# A minibinder for a four-helix bundle protein

Target, a four-helix bundle protein: MSKLRTQNYNSNLKSNLRNRSYLFSLDIIKLISSLPNQRIYWTICDQLLRSATSIGANIIEAKASSSRKDFIKFYEIALKSGNETKYWLYLLRDSNLVTDEDVGKLIVEAEELVNMIASSLLTLKGKK

Starting minibinder: MFSLADILRMLRYVIKRLPFDRKELKKFLKDQFGLSDDQADEVADILSGDGEEEDVRAAVDVVKKAQS

All structures here were predicted, and every shift in binding came from a computational model assessing those interfaces, with nothing measured.

## The edges of the interface

The first mutant was Phe2→Met. In the binder's N-terminal loop, Phe2 had rested against the target's Ile32, Asn37, Trp42 and Cys45. The predicted effect was neutral, and the starting design remained the template, the best design so far. Methionine touched the target's Ile32 and Ser33 and made backbone hydrogen bonds to Ser33 and Leu35, perhaps offsetting the lost ring contacts.

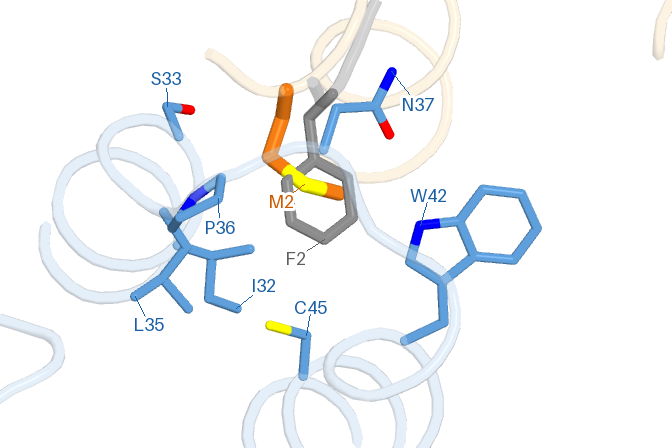
Phe2→Met near the target's Ile32, Ser33 and Trp42, with the old side chain gray, the new one orange and target residues blue. These views use one predicted model apiece and draw its polar contacts as dashes; the text follows the consensus of the predictions, so the two can differ.

Arg17→Ser shortened a helix 1 side chain that lay against the target's Thr53. By the model, this mutant was about as likely to bind as the template. Serine only grazed the target's Thr53 and Ala57, suggesting that arginine's length and charge had added little.

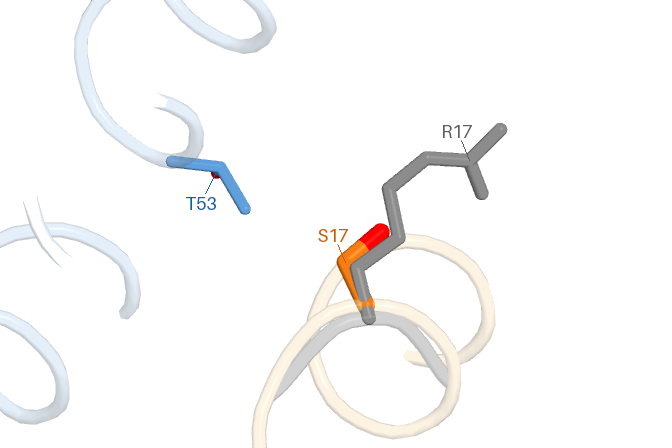
Arg17→Ser beside the target's Thr53.

In helix 2, Gln32→Asn trimmed a residue that hydrogen-bonded to the target's Ser33. The mutant kept level with the template in silico. Asparagine lost the bond and merely brushed the target's Lys30, so that bond was probably dispensable.

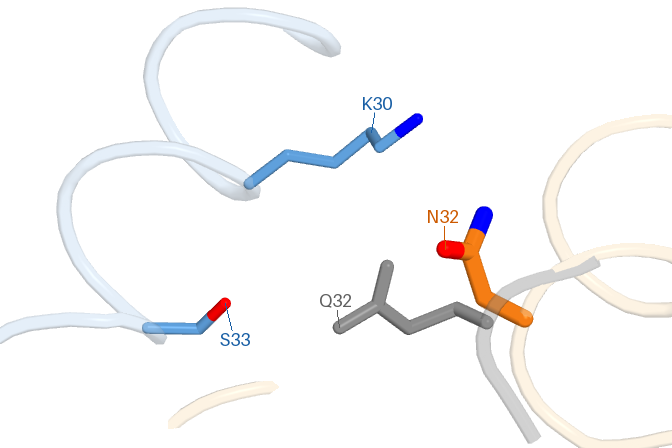
Gln32→Asn with the target's Lys30 and Ser33.

## Helix 1 and the loops at either end

Tyr13→Trp enlarged a helix 1 ring that sat on the target's Leu49, Arg50 and Thr53. The predicted effect was strongly negative. Tryptophan no longer reached the target's Arg50, and the binder's Leu18 came away from the target's Thr53. The larger ring may have fitted poorly enough to disturb nearby packing.

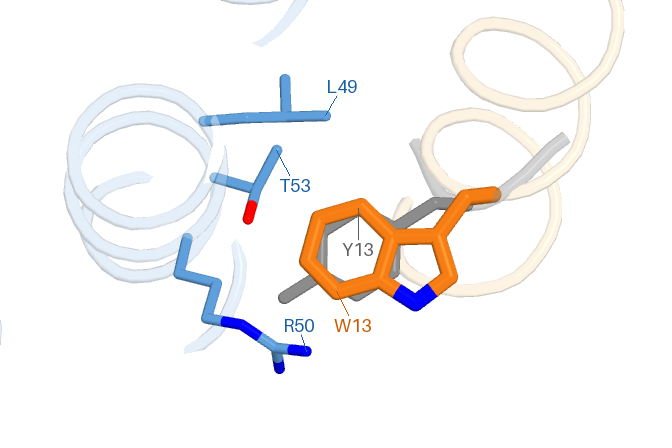
Tyr13→Trp against the target's Leu49, Arg50 and Thr53.

Next came Met10→Tyr + Tyr13→Arg + Val14→Phe + Lys65→Asp. Besides Tyr13's patch, these changes involved Met10, on the target's Ile29, Ile32 and Leu49, and Val14, on its Tyr22, Ser25 and Ile29. Lys65, in helix 4, had no lasting target contact.

The mutant underperformed badly in silico. Tyr10 and Arg13 both bonded with the target's Asp46, and Phe14 spread onto its Leu26 and Thr53. However, Arg13 sat near the target's like-charged Arg50, and binder positions 10 and 11 both left the target's Ile29. Repulsion or crowding could have been responsible, but no one change could be singled out.

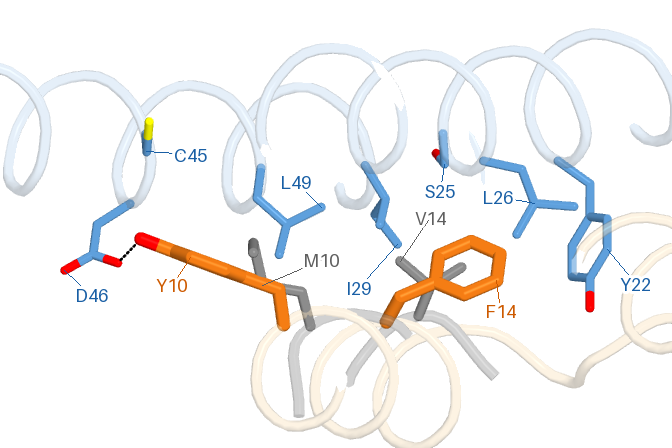
Val14→Phe + Met10→Tyr among the target's Tyr22, Ile29, Asp46 and Leu49.

Met10→Trp + Leu11→Met + Leu18→His + Leu25→Tyr revisited the same region. Leu11 had shared the target's Ile29 with Met10. Leu18, in the loop after helix 1, had covered the target's Tyr22, Thr53, Gly56 and Ala57, while Leu25 in helix 2 skimmed Tyr22.

The model saw no real difference from the template. Trp10 kept methionine's hydrophobic partners and hydrogen-bonded to the target's Asp46, while Met11 stayed on the target's Ile29. His18 traded the target's Thr53 and Ala57 for Ile60, and Tyr25 settled on its Tyr22. Gains and losses may have cancelled.

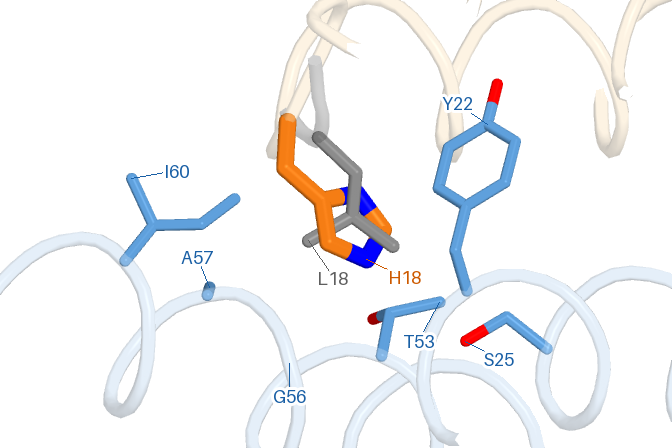
Leu18→His near the target's Tyr22, Thr53, Gly56 and Ile60.

Met1→Leu altered the binder's first residue, which had only faint contact with the target's Asn37. Predicted binding was essentially unchanged. Leucine leaned on the target's Ser34, a small polar residue that probably offered it little.

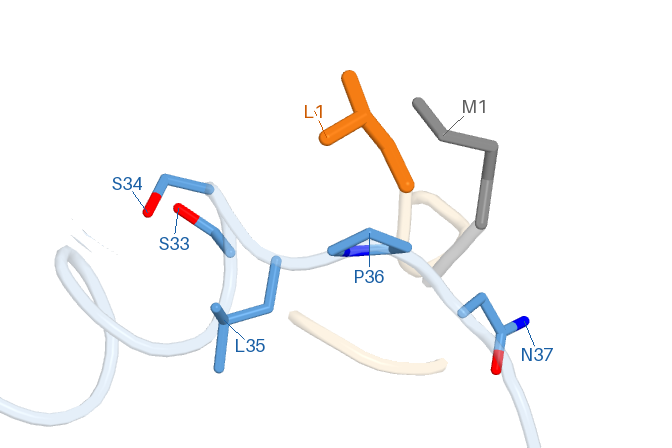
Met1→Leu beside the target's Ser34 and Asn37.

Ile15→Ala removed bulk from a helix 1 position that scarcely met the target's Tyr22. This mutant was more likely to bind, by the model, and became the template. Alanine had no consistent target contact, but the binder's Arg17 gained the target's Ser54 and Ala57, and its Phe20 replaced Pro19 on the target's Ile60. A few other contacts faded. The benefit was presumably indirect, with small, helix-friendly alanine letting its neighbors resettle.

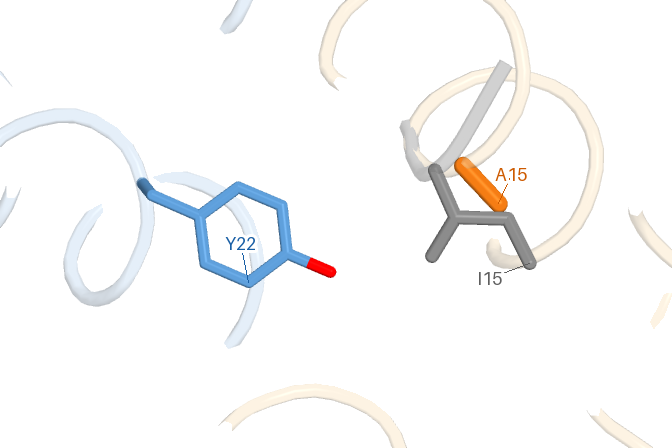
Ile15→Ala near the target's Tyr22.

Phe2→Tyr added a hydroxyl to a ring that, in this template, touched the target's Ile32, Ser33, Leu35 and Asn37. The predicted effect was negative. Tyrosine retained only Ile32 and Asn37 of those partners. Since methionine had been tolerated, the site may have preferred a nonpolar tip.

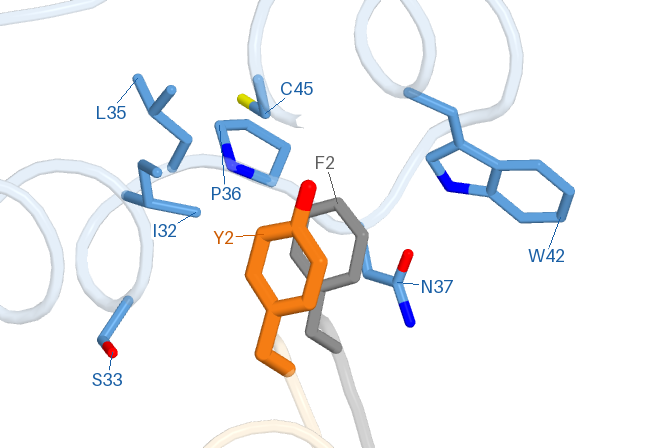
Phe2→Tyr among the target's Ile32, Leu35, Asn37 and Trp42.

Ile7→Leu + Met10→Arg + Arg17→Leu + Leu18→Val ran the length of helix 1 and into the loop. Ile7 had touched the target's Ser33, Met10 its hydrophobic patch around Ile29, and Arg17 and Leu18 its surface around Thr53 and Ala57. The model rated the mutant far less likely to bind and could not place it reliably. A charge in the hydrophobic patch was a plausible cause, though it was not tested alone here.

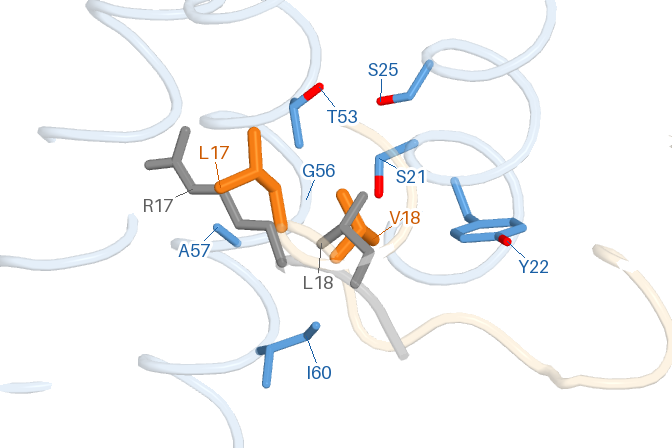
Leu18→Val + Arg17→Leu, overlaid on the template's pose, near the target's Tyr22, Thr53 and Ala57.

Tyr13→Asn + Leu18→Ile + Phe20→Ser + Glu24→Arg changed both binder residues flanking Arg17 on the target's Thr53. It also replaced Phe20, a loop residue on the target's Arg18 and Ile60, and Glu24, a helix 2 residue on its Tyr22 and Leu23. In silico, the mutant fell far below the template. No dependable complex emerged, so contacts could not explain the loss, although removing two aromatic rings may have contributed.

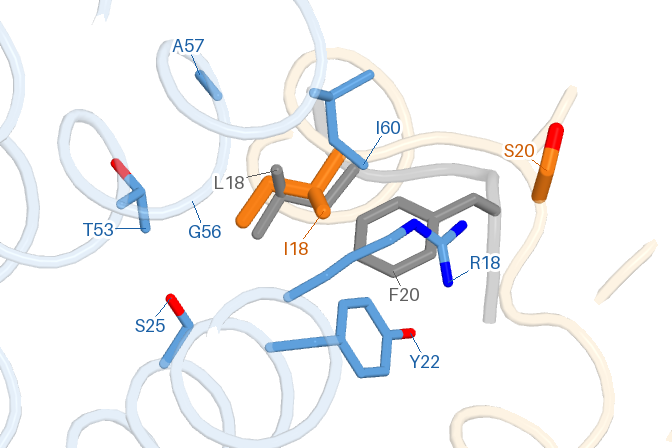
Leu18→Ile + Phe20→Ser with the target's Arg18, Tyr22, Thr53 and Ile60.

Phe20→Gln, on its own, replaced the ring lying on the target's Arg18 and Ile60 with a polar side chain. It outperformed the template in silico and was carried forward alongside Ala15. Glutamine hardly touched the target's Tyr22, but the binder's Pro19 returned to the target's Ile60, and its Phe28 shifted from the target's Lys30 to Ile29. The loop may have seated better without the bulky ring.

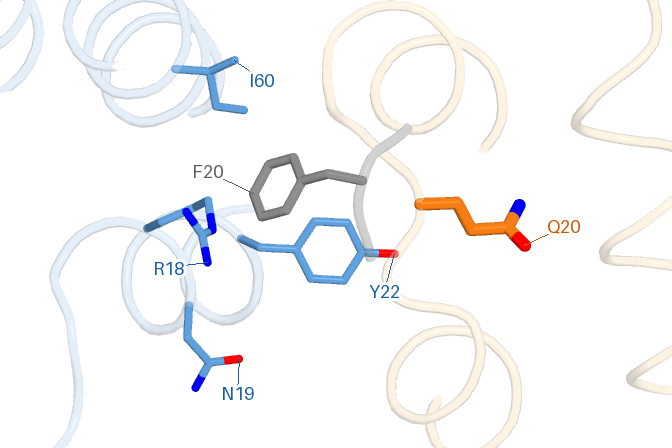
Phe20→Gln near the target's Arg18, Tyr22 and Ile60.

Met10→Glu put an acid where methionine had nestled among the target's Ile29, Ile32 and Leu49. The predicted effect was large and negative. Glutamate lost both isoleucines and approached the target's Asp46, while the binder's Tyr13 slipped off the target's Leu49. Like-charge repulsion and lost hydrophobic packing probably acted together.

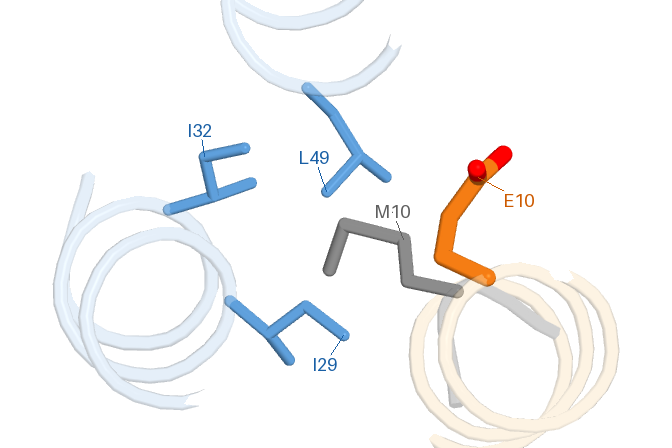
Met10→Glu facing the target's Ile29, Ile32 and Leu49.

Phe2→Ile + Met10→Arg + Gln20→Gly + Leu25→Ala followed. Phe2 had lain on the target's Ile32, Asn37, Trp42 and Cys45, with Met10 on the adjoining hydrophobic patch. Gln20 and Leu25 had both grazed the target's Tyr22. Binding became much less likely, by the model, which found no trustworthy arrangement. The result fitted a dislike of charge at position 10, but the other changes could also have mattered.

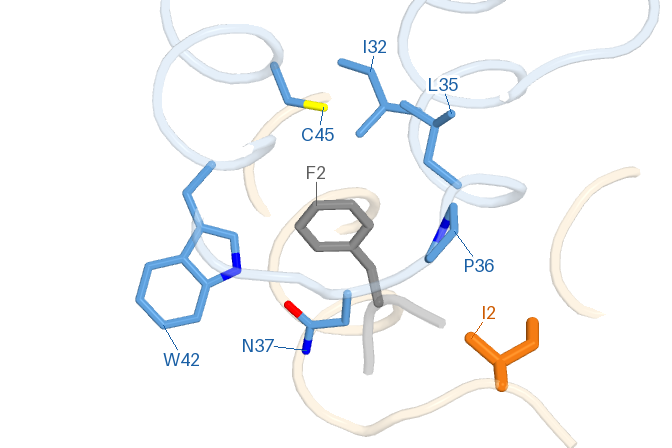
Phe2→Ile, overlaid on the template's pose, near the target's Ile32, Trp42 and Cys45.

## Helix 2 and the loop leading into it

Phe28→Tyr added a hydroxyl to the helix 2 ring resting on the target's Leu26 and Ile29. The mutant underperformed by a wide margin in silico, and its position on the target was uncertain. Burying a polar group against those hydrocarbon side chains may have been costly, though no contacts were available to confirm this.

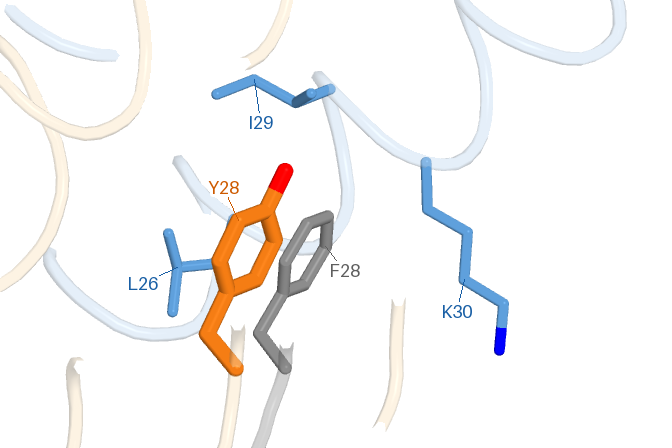
Phe28→Tyr, overlaid on the template's pose, beside the target's Leu26, Ile29 and Lys30.

Gln20→Val + Asp21→Pro + Asp31→Glu + Gln32→Val changed two residues in the loop and two in helix 2. Gln20 had brushed the target's Tyr22 and Asp21 had rested on it. Asp31 had no regular partner, and Gln32 hydrogen-bonded to the target's Ser33.

The predicted effect was positive, and the mutant became the template. Val20 and Pro21 both lay against the target's Tyr22. Glu31 formed a salt bridge with the target's Lys30, while Val32 and the binder's Phe28 packed against that lysine. Nonpolar cover for the tyrosine and a longer acid reaching the lysine were both plausible benefits, but their shares could not be separated.

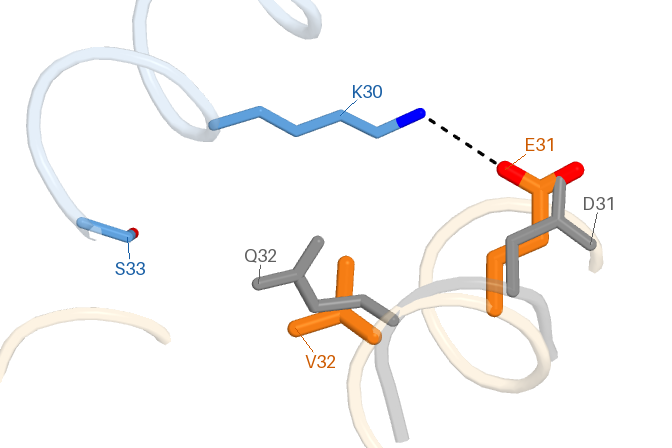
Gln32→Val + Asp31→Glu with the target's Lys30 and Ser33.

## The whole interface

That mutant was the best overall, carrying Ile15→Ala + Phe20→Val + Asp21→Pro + Asp31→Glu + Gln32→Val relative to the start. By the model, it was far more likely to bind than the starting design, and its interface was predicted with confidence.

Final minibinder: MFSLADILRMLRYVAKRLPVPRKELKKFLKEVFGLSDDQADEVADILSGDGEEEDVRAAVDVVKKAQS

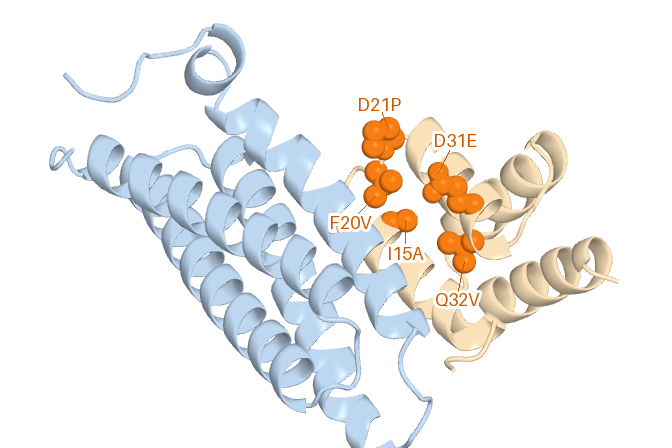
The final complex, with the target pale blue, the binder pale orange and side chains that differ from the start as orange spheres.

The predictions favored hydrophobic cover for the target's Leu26, Ile29, Ile32 and Leu49, supplied chiefly by the binder's Met10, Leu11, Val14 and Phe28. Position 10 suited an uncharged, hydrophobic side chain, with tryptophan tolerated in one combination. Tyr13 and Leu18 carried the interface along the target's Arg50 to Ala57, and binder position 2 accepted phenylalanine or methionine.

Around this core, the model preferred alanine at binder position 15 and glutamine over phenylalanine at 20. As a set, it also favored compact nonpolar residues on the target's Tyr22 and an acid with a nonpolar neighbor at its Lys30. The predictions argued against charge at binder position 10, tryptophan in place of Tyr13, and an added hydroxyl on Phe2 or, especially, Phe28.